Designing a minibinder for a Clostridium perfringens protein

The target is the DUF2059 domain-containing protein of Clostridium perfringens.

Target sequence: MRNLNFGDAFQLARVIKKLNLKDELKEIYSGVTEESNEQEIGMDLIYTIFDKATEKQAEQEIYKFLSRPFQIDSKEVENMDLLDVIESFSKLANIEGWKSFLKQVVKLK

Starting binder: SKMAKLLLLAAILAIAIAPVAVLIIKEEEEEEEEEEEEEEEEEEALKLLKFALNGYDVLAEKLKKMEEEEEEEQ

All structures and outcomes here are computed by comparing predicted interfaces, and none is measured.

1. Q: The binder's Ile17 touches the target's Ile16, Glu38 touches Val106, and Leu48 grazes Leu45. Do I17A, E38K and L48Y make a stronger partner than the working design, here the starting binder?

A: No, a far weaker one is predicted. Ala17 keeps its contact, Lys38 adds a hydrogen bond to the target's Lys109 backbone, and Tyr48 reaches Tyr29 and Val32. Lost nonpolar bulk at 17 may outweigh these gains.

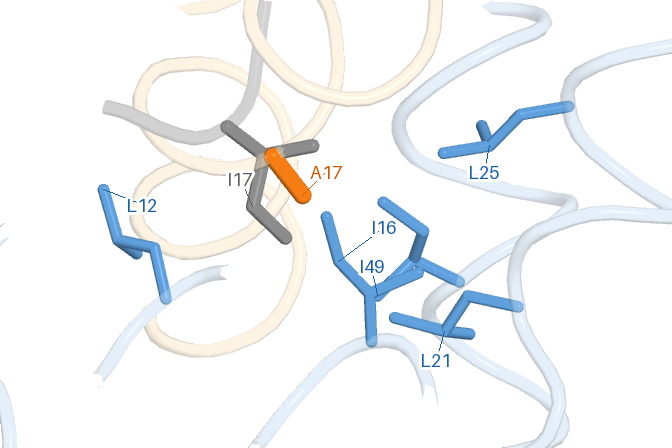
I17A, with the old side chain gray, the new one orange, and the target's Ile16, Leu21 and Leu25 blue. Here and below, any dashes link polar atoms that lie close in one sampled model; the text goes by what most predictions agree on, which may be fewer bonds.

2. Q: Leu6 meets the target's Phe50, Glu59 and Tyr63, Ile15 meets Phe89 and Trp98, and Leu49 meets Ile95 and Trp98. Would L6M, I15L and L49R tighten or loosen the grip?

A: Loosen it greatly, by prediction. Met6 and Leu15 preserve the old contacts, while Arg49 hydrogen-bonds to the target's Ala93 backbone but leaves Ile95. A charge on this greasy patch is the likeliest cost.

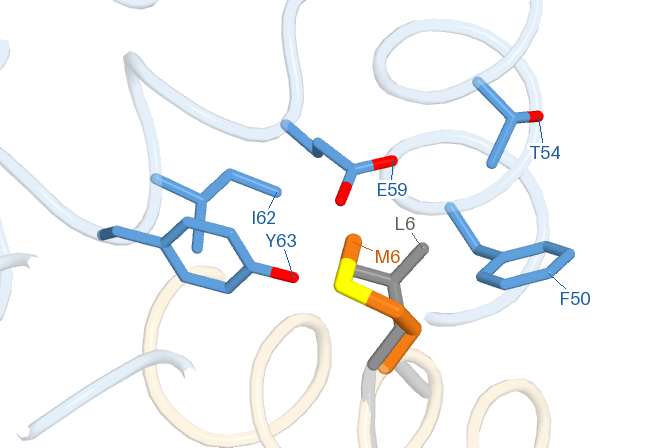
L6M beside the target's Phe50, Glu59 and Tyr63.

3. Q: Glu28 forms salt bridges with the target's Lys22 and Lys26, Glu38 touches Val106, and Ala60 brushes Ile86. Would a variant with E28K, E38Q and A60S bind better or worse?

A: Neither; predicted binding is about the same. Lys28 finds no lasting partner, Gln38 only skims the target, and Ser60 rests on its Ile86. The lost salt bridges probably add little, as is common near solvent.

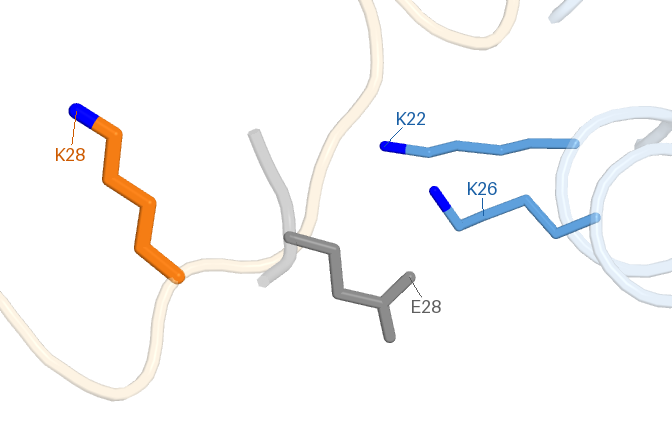
E28K with the target's Lys22 and Lys26.

4. Q: Leu6 lies against the target's Phe50, Glu59 and Tyr63. Does L6P alone give a stronger partner?

A: No, the prediction is a weaker one. Pro6 retains only Phe50, and its neighbors shift: Lys5 gains the target's Tyr63 but loses Met80 and Val85, while Leu9 trades Leu66 for Ile62. In this design, the shorter side chain and the rearrangement apparently cost useful packing.

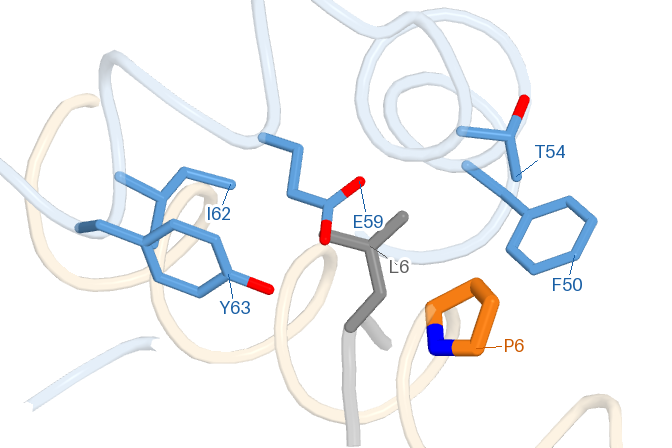
L6P near the target's Phe50, Glu59 and Tyr63.

5. Q: The binder's Lys26 only grazes the target's Tyr29. Would K26R tighten or loosen the grip?

A: Neither, the modelling suggests. Arg26 makes no consistent contact, and a salt bridge to the target's Lys26 passes from the binder's Glu28 to Glu29. Keeping the same charge at a peripheral position plausibly changes little.

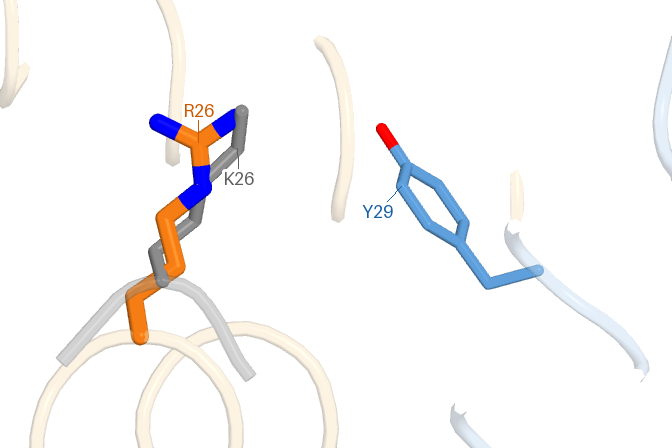
K26R and the target's Tyr29.

6. Q: Leu6 contacts the target's Phe50, Glu59 and Tyr63, Ala21 skims Ile16 and Leu25, and Glu27 brushes Lys109. Would L6K, A21V and E27Q bind better or worse?

A: Worse than the working design, as computed. Lys6 touches the target's Phe50 and Thr54, Val21 reaches Lys22 and Leu25, and Gln27 stays marginal. Lys5 and Leu9 shift much as in step 4, which points tentatively to the replacement at 6.

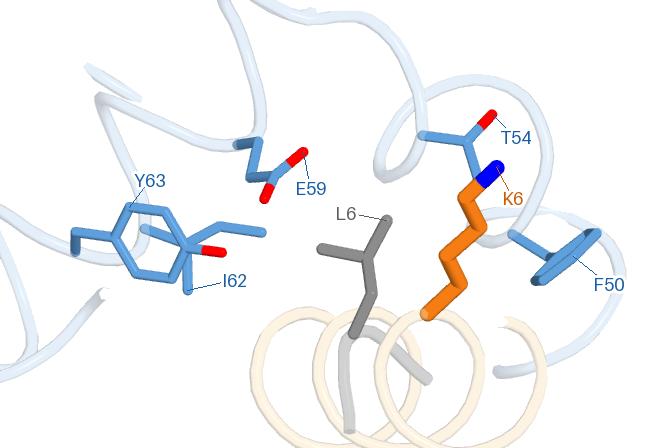
L6K among the target's Phe50, Thr54, Glu59 and Tyr63.

7. Q: Ala11 sits against the target's Ile46, Glu42 against Leu102 and Lys103, and Leu49 against Ile95 and Trp98. Do A11R, E42L and L49I yield a stronger partner?

A: No, a far weaker one is expected. The binder cannot be placed reliably, so its new contacts are unknown. One suspect is the long, charged arginine where alanine fitted snugly against a nonpolar residue.

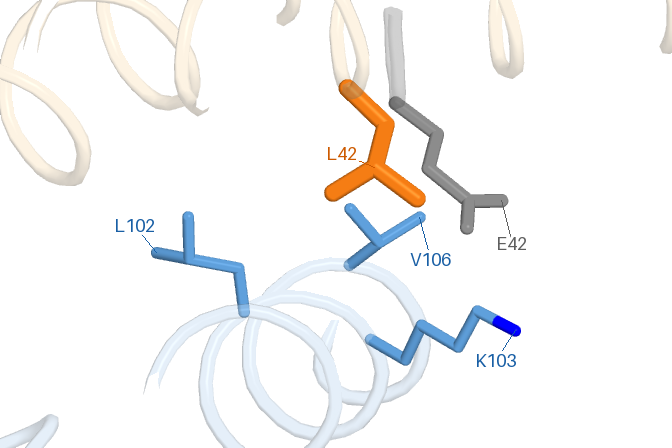
E42L with the target's Leu102, Lys103 and Val106.

8. Q: Leu6 touches the target's Phe50, Glu59 and Tyr63, Ala21 grazes Ile16 and Leu25, and Asn54 hydrogen-bonds to Glu38 and touches Gln39. Would L6P, A21T and N54P tighten or loosen the grip?

A: Loosen it, in the prediction. Pro6 keeps only the target's Phe50, Thr21 reaches Lys22 and Leu25, and Pro54 falls out of contact. L6P alone fares similarly in step 4, so it could account for the result.

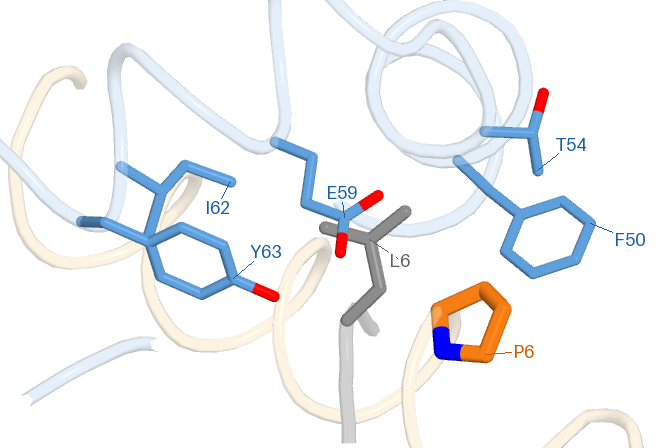
L6P alongside the target's Phe50, Glu59 and Tyr63.

9. Q: Lys5 hydrogen-bonds to the backbone of the target's Glu78 and Met80, Leu7 covers Tyr47 and Phe50, and Pro19 meets Phe101, Leu102 and Val105. Would K5Q, L7G and P19M bind better or worse?

A: Far worse, by prediction, with no trustworthy arrangement of the complex. Glycine removes a nonpolar side chain and tends to destabilize helices, while losing proline may reshape the first helix. Either could be responsible, as could losing the lysine.

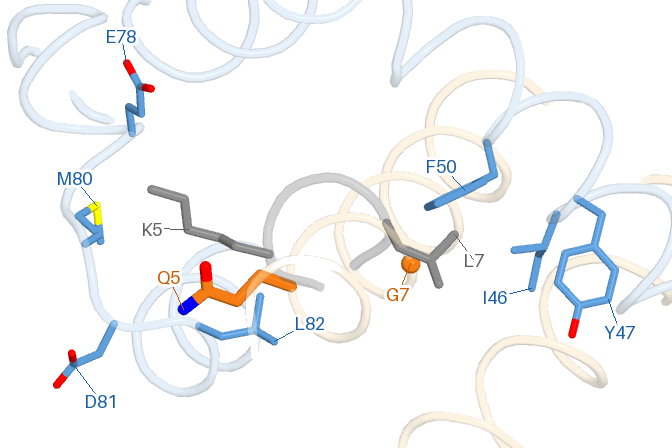
K5Q and L7G with the target's Tyr47, Phe50, Glu78 and Met80.

10. Q: Leu48 skims the target's Leu45, Leu49 touches Ile95 and Trp98, and Val58 touches Gln39. Do L48Y, L49F and V58I give a stronger partner?

A: Yes, a stronger one is predicted, and it becomes the working design. Tyr48 lies against the target's Tyr29 and Val32, Phe49 keeps Ile95 and Trp98, and Ile58 adds Met43. Larger side chains probably cover these nonpolar surfaces more fully, though the credit cannot be divided.

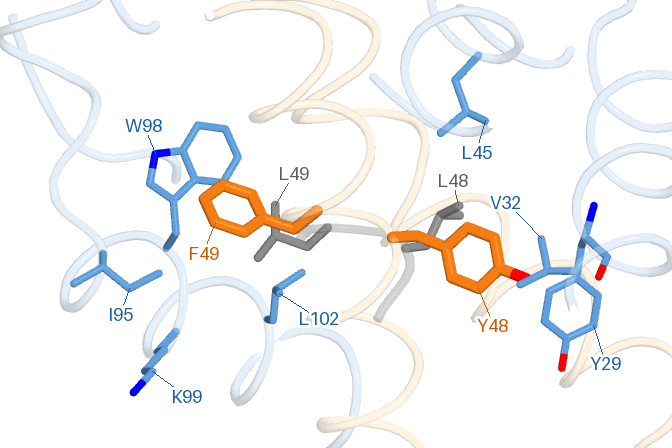
L49F and L48Y with the target's Tyr29, Val32, Ile95 and Trp98.

11. Q: Ala10 touches the target's Phe50, Glu28 pairs with Lys22, and Glu38 touches Val106. Would A10Y, E28D and E38W tighten or loosen the grip?

A: Probably neither; the computed grip is about equal. Tyr10 adds the target's Ala53 and Ile62, Asp28 keeps the salt bridge, and Trp38 adds Lys107 and Lys109. Losses elsewhere, including Leu6's contact with the target's Phe50, may cancel the gains.

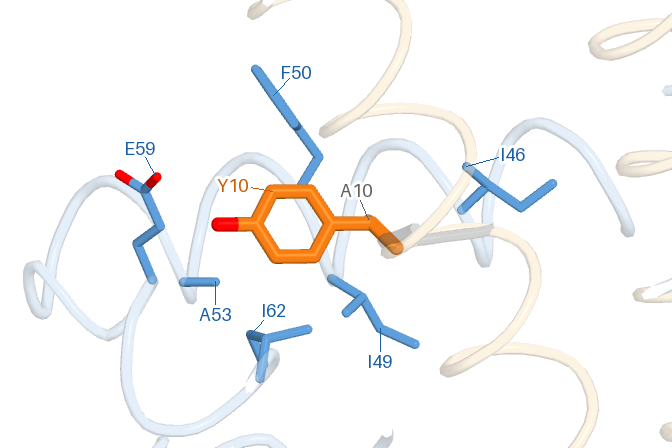
A10Y beside the target's Phe50, Ala53 and Ile62.

12. Q: Ile15 meets the target's Phe89 and Trp98, Ala21 brushes Ile16 and Leu25, and Glu67 touches Leu82. Would I15V, A21T and E67V bind better or worse?

A: Better, by prediction, so all three join the working design. Val15 keeps only the target's Phe89, Thr21 reaches Lys22, Leu25 and Tyr29, and Val67 moves to Leu83. Meanwhile, Lys5 takes over the target's Tyr63 from Leu6, and Leu9 trades Leu66 for Ile62. Threonine may fill spare room, but it brings no evident rescue in step 8, so the combination may matter.

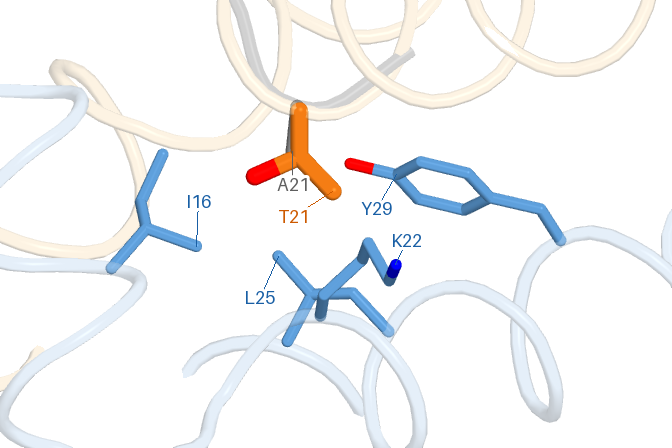
A21T with the target's Lys22, Leu25 and Tyr29.

13. Q: Leu13 contacts the target's Val15, Ile49 and Ile62, Ile17 nestles among Ile16, Leu21, Leu25 and Ile49, and Ile24 touches Ala13. Do L13N, I17R and I24F make a stronger partner?

A: No, the modelled partner is far weaker. Asn13 touches the target's Ala53 and Ile62, Arg17 hydrogen-bonds to the Val15 backbone but leaves Leu25 and Ile49, and Phe24 hardly reaches Ala13. Burying polar groups in this oily core likely costs more than the hydrogen bond repays.

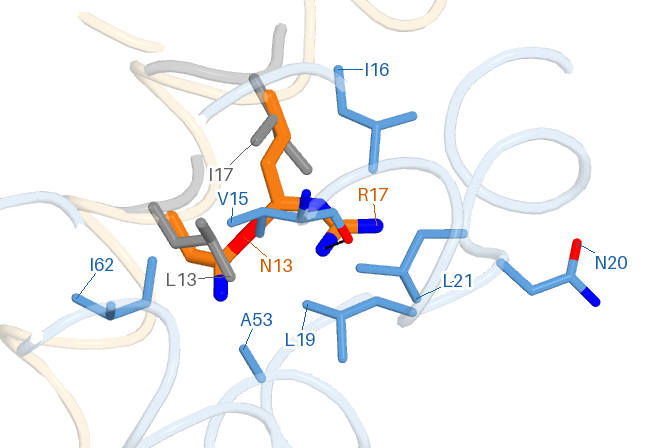
I17R and L13N among the target's Val15, Ile16, Leu21, Ala53 and Ile62.

14. Q: Thr21 touches the target's Lys22, Leu25 and Tyr29, Val22 touches Tyr29, and Phe49 spans Ala93, Asn94, Ile95 and Trp98. Would T21M, V22I and F49L tighten or loosen the grip?

A: The grip is predicted to loosen. Met21 exchanges the target's Lys22 and Tyr29 for Leu45, Ile22 stays on Tyr29, and Leu49 loses Ala93 and Asn94. This suggests value in the compact threonine, the broad aromatic ring, or both.

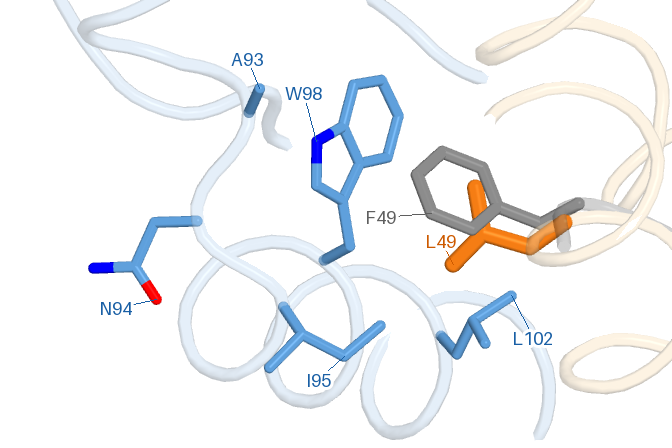
F49L near the target's Ala93, Asn94, Ile95 and Trp98.

15. Q: Leu6 now lies against the target's Phe50, Thr54 and Glu59. Would L6P alone bind better or worse?

A: Better than the working design, as computed, and it is carried forward. Pro6 keeps only Phe50 and no new contacts appear, so the contacts do not explain the gain. The contrast with step 4 shows that context matters. Lys5 and Leu9 have already shifted, so proline, often tolerated near a helix's start, may now disturb less.

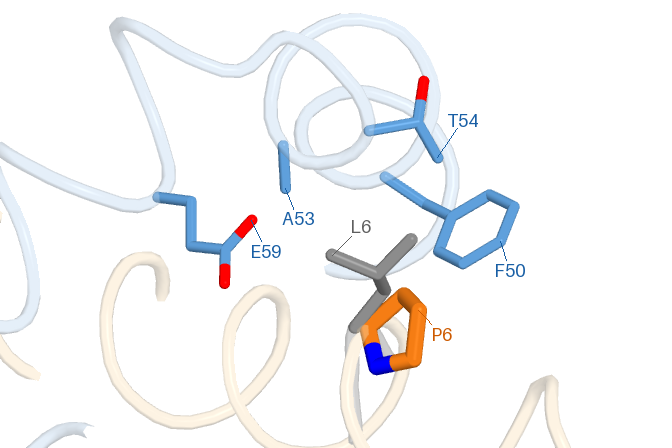
L6P with the target's Phe50, Thr54 and Glu59.

16. Q: Val22 touches the target's Tyr29, Glu27 has no regular partner, and Phe51 rests on Val32, Glu38 and Ile41. Do V22Y, E27Q and F51N give a stronger partner?

A: No, a much weaker one is predicted. Tyr22 stays on the target's Tyr29, Gln27 remains free, and Asn51 loses Val32. A small amide probably covers that patch poorly, and the bulky tyrosine may help push Thr21 off the target's Tyr29.

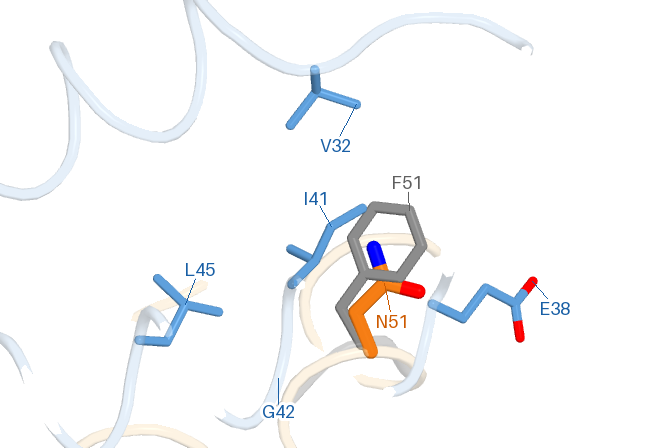
F51N beside the target's Val32, Glu38 and Ile41.

17. Q: Glu42 touches the target's Lys99 and Lys103, Phe51 covers Val32, Glu38 and Ile41, and Gly55 skims Gly42, Met43 and Ile46. Would E42I, F51N and G55A tighten or loosen the grip?

A: Loosen it, the modelling indicates. Ile42 trades the target's Lys99 for Val106, Ala55 settles onto the residues glycine skimmed, and Asn51 again loses Val32. The missing ring is a likely cause, though removing an acid near lysines could contribute.

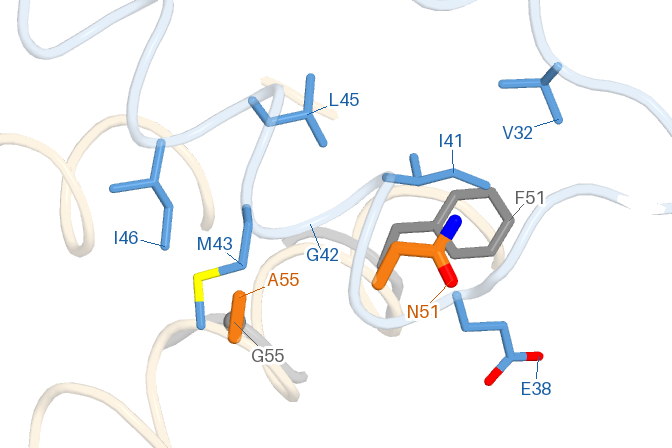
F51N and G55A with the target's Val32, Ile41, Gly42, Met43 and Ile46.

18. Q: Ile17 contacts the target's Ile16, Leu21, Leu25 and Ile49, Leu23 contacts Val105 and Val106, and Phe51 contacts Val32, Glu38 and Ile41. Would I17A, L23I and F51N bind better or worse?

A: Worse, by prediction. Ala17 reaches only the target's Ile16, Ile23 preserves the old contacts, and Asn51 lacks Val32. Alanine probably leaves a cavity. I17A and F51N each recur in poorer variants, though neither is tested alone.

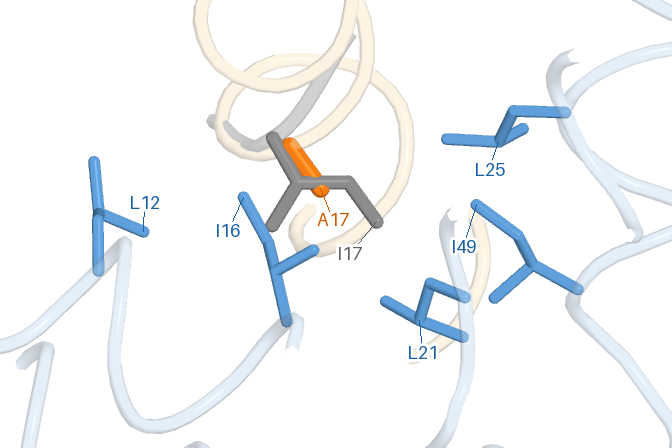
I17A among the target's Ile16, Leu21, Leu25 and Ile49.

19. Q: Ala14 sits against the target's Leu45 and Ile46, Glu41 touches Val106 and forms a salt bridge with Lys109, and Leu46 touches Lys99. Do A14K, E41R and L46V produce a stronger partner?

A: No, a far weaker one is expected. Lys14 extends to the target's Leu25 and Ile49, Arg41 loses its partners, and Val46 stays on Lys99. The likely costs are a buried charge at 14 and a positive charge facing the target's Lys109.

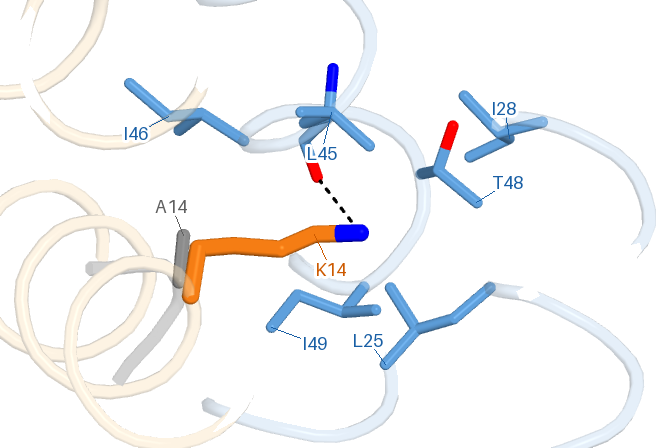
A14K among the target's Leu25, Leu45, Ile46 and Ile49.

The best design overall comes from step 15 and carries L6P, I15V, A21T, L48Y, L49F, V58I and E67V. It is predicted to bind far better than the starting binder, with a confidently modelled interface.

Final binder: SKMAKPLLLAAILAVAIAPVTVLIIKEEEEEEEEEEEEEEEEEEALKYFKFALNGYDILAEKLKKMVEEEEEEQ

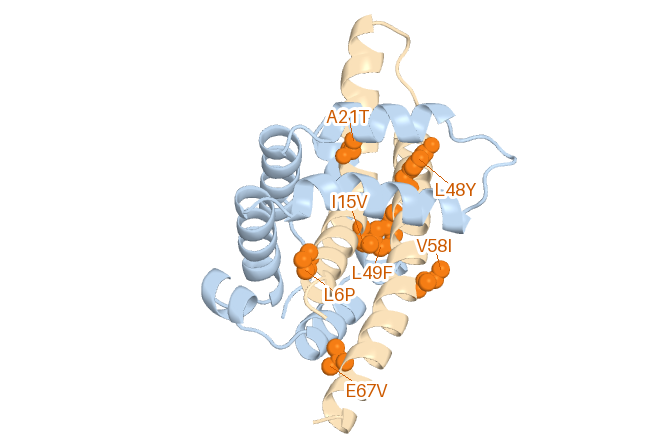
The final complex, with the target pale blue, the binder pale orange, and side chains that differ from the start as orange spheres.

For this target, the predictions favor a nonpolar first helix. The binder's Leu13 and Ile17 provide bulk against the target's Ile16, Leu21, Leu25, Ile49 and Ile62, while small Ala11 and Ala14 fit against its Ile46. Compact Thr21 suits the space by the target's Leu25 and Tyr29. Proline at 6 helps only after the other replacements are in place.

On the second helix, the predictions favor aromatic rings: Tyr48 by the target's Tyr29 and Val32, Phe49 by its Ile95 and Trp98, and Phe51 by its Val32 and Ile41. Binder positions 26 and 28 appear tolerant.

The predictions argue against positive charges at binder positions 11, 14, 17, 41 and 49, polar residues at 13 and 51, and shrinking Ile17. Most of these preferences are inferred from replacements made together, so each remains tentative.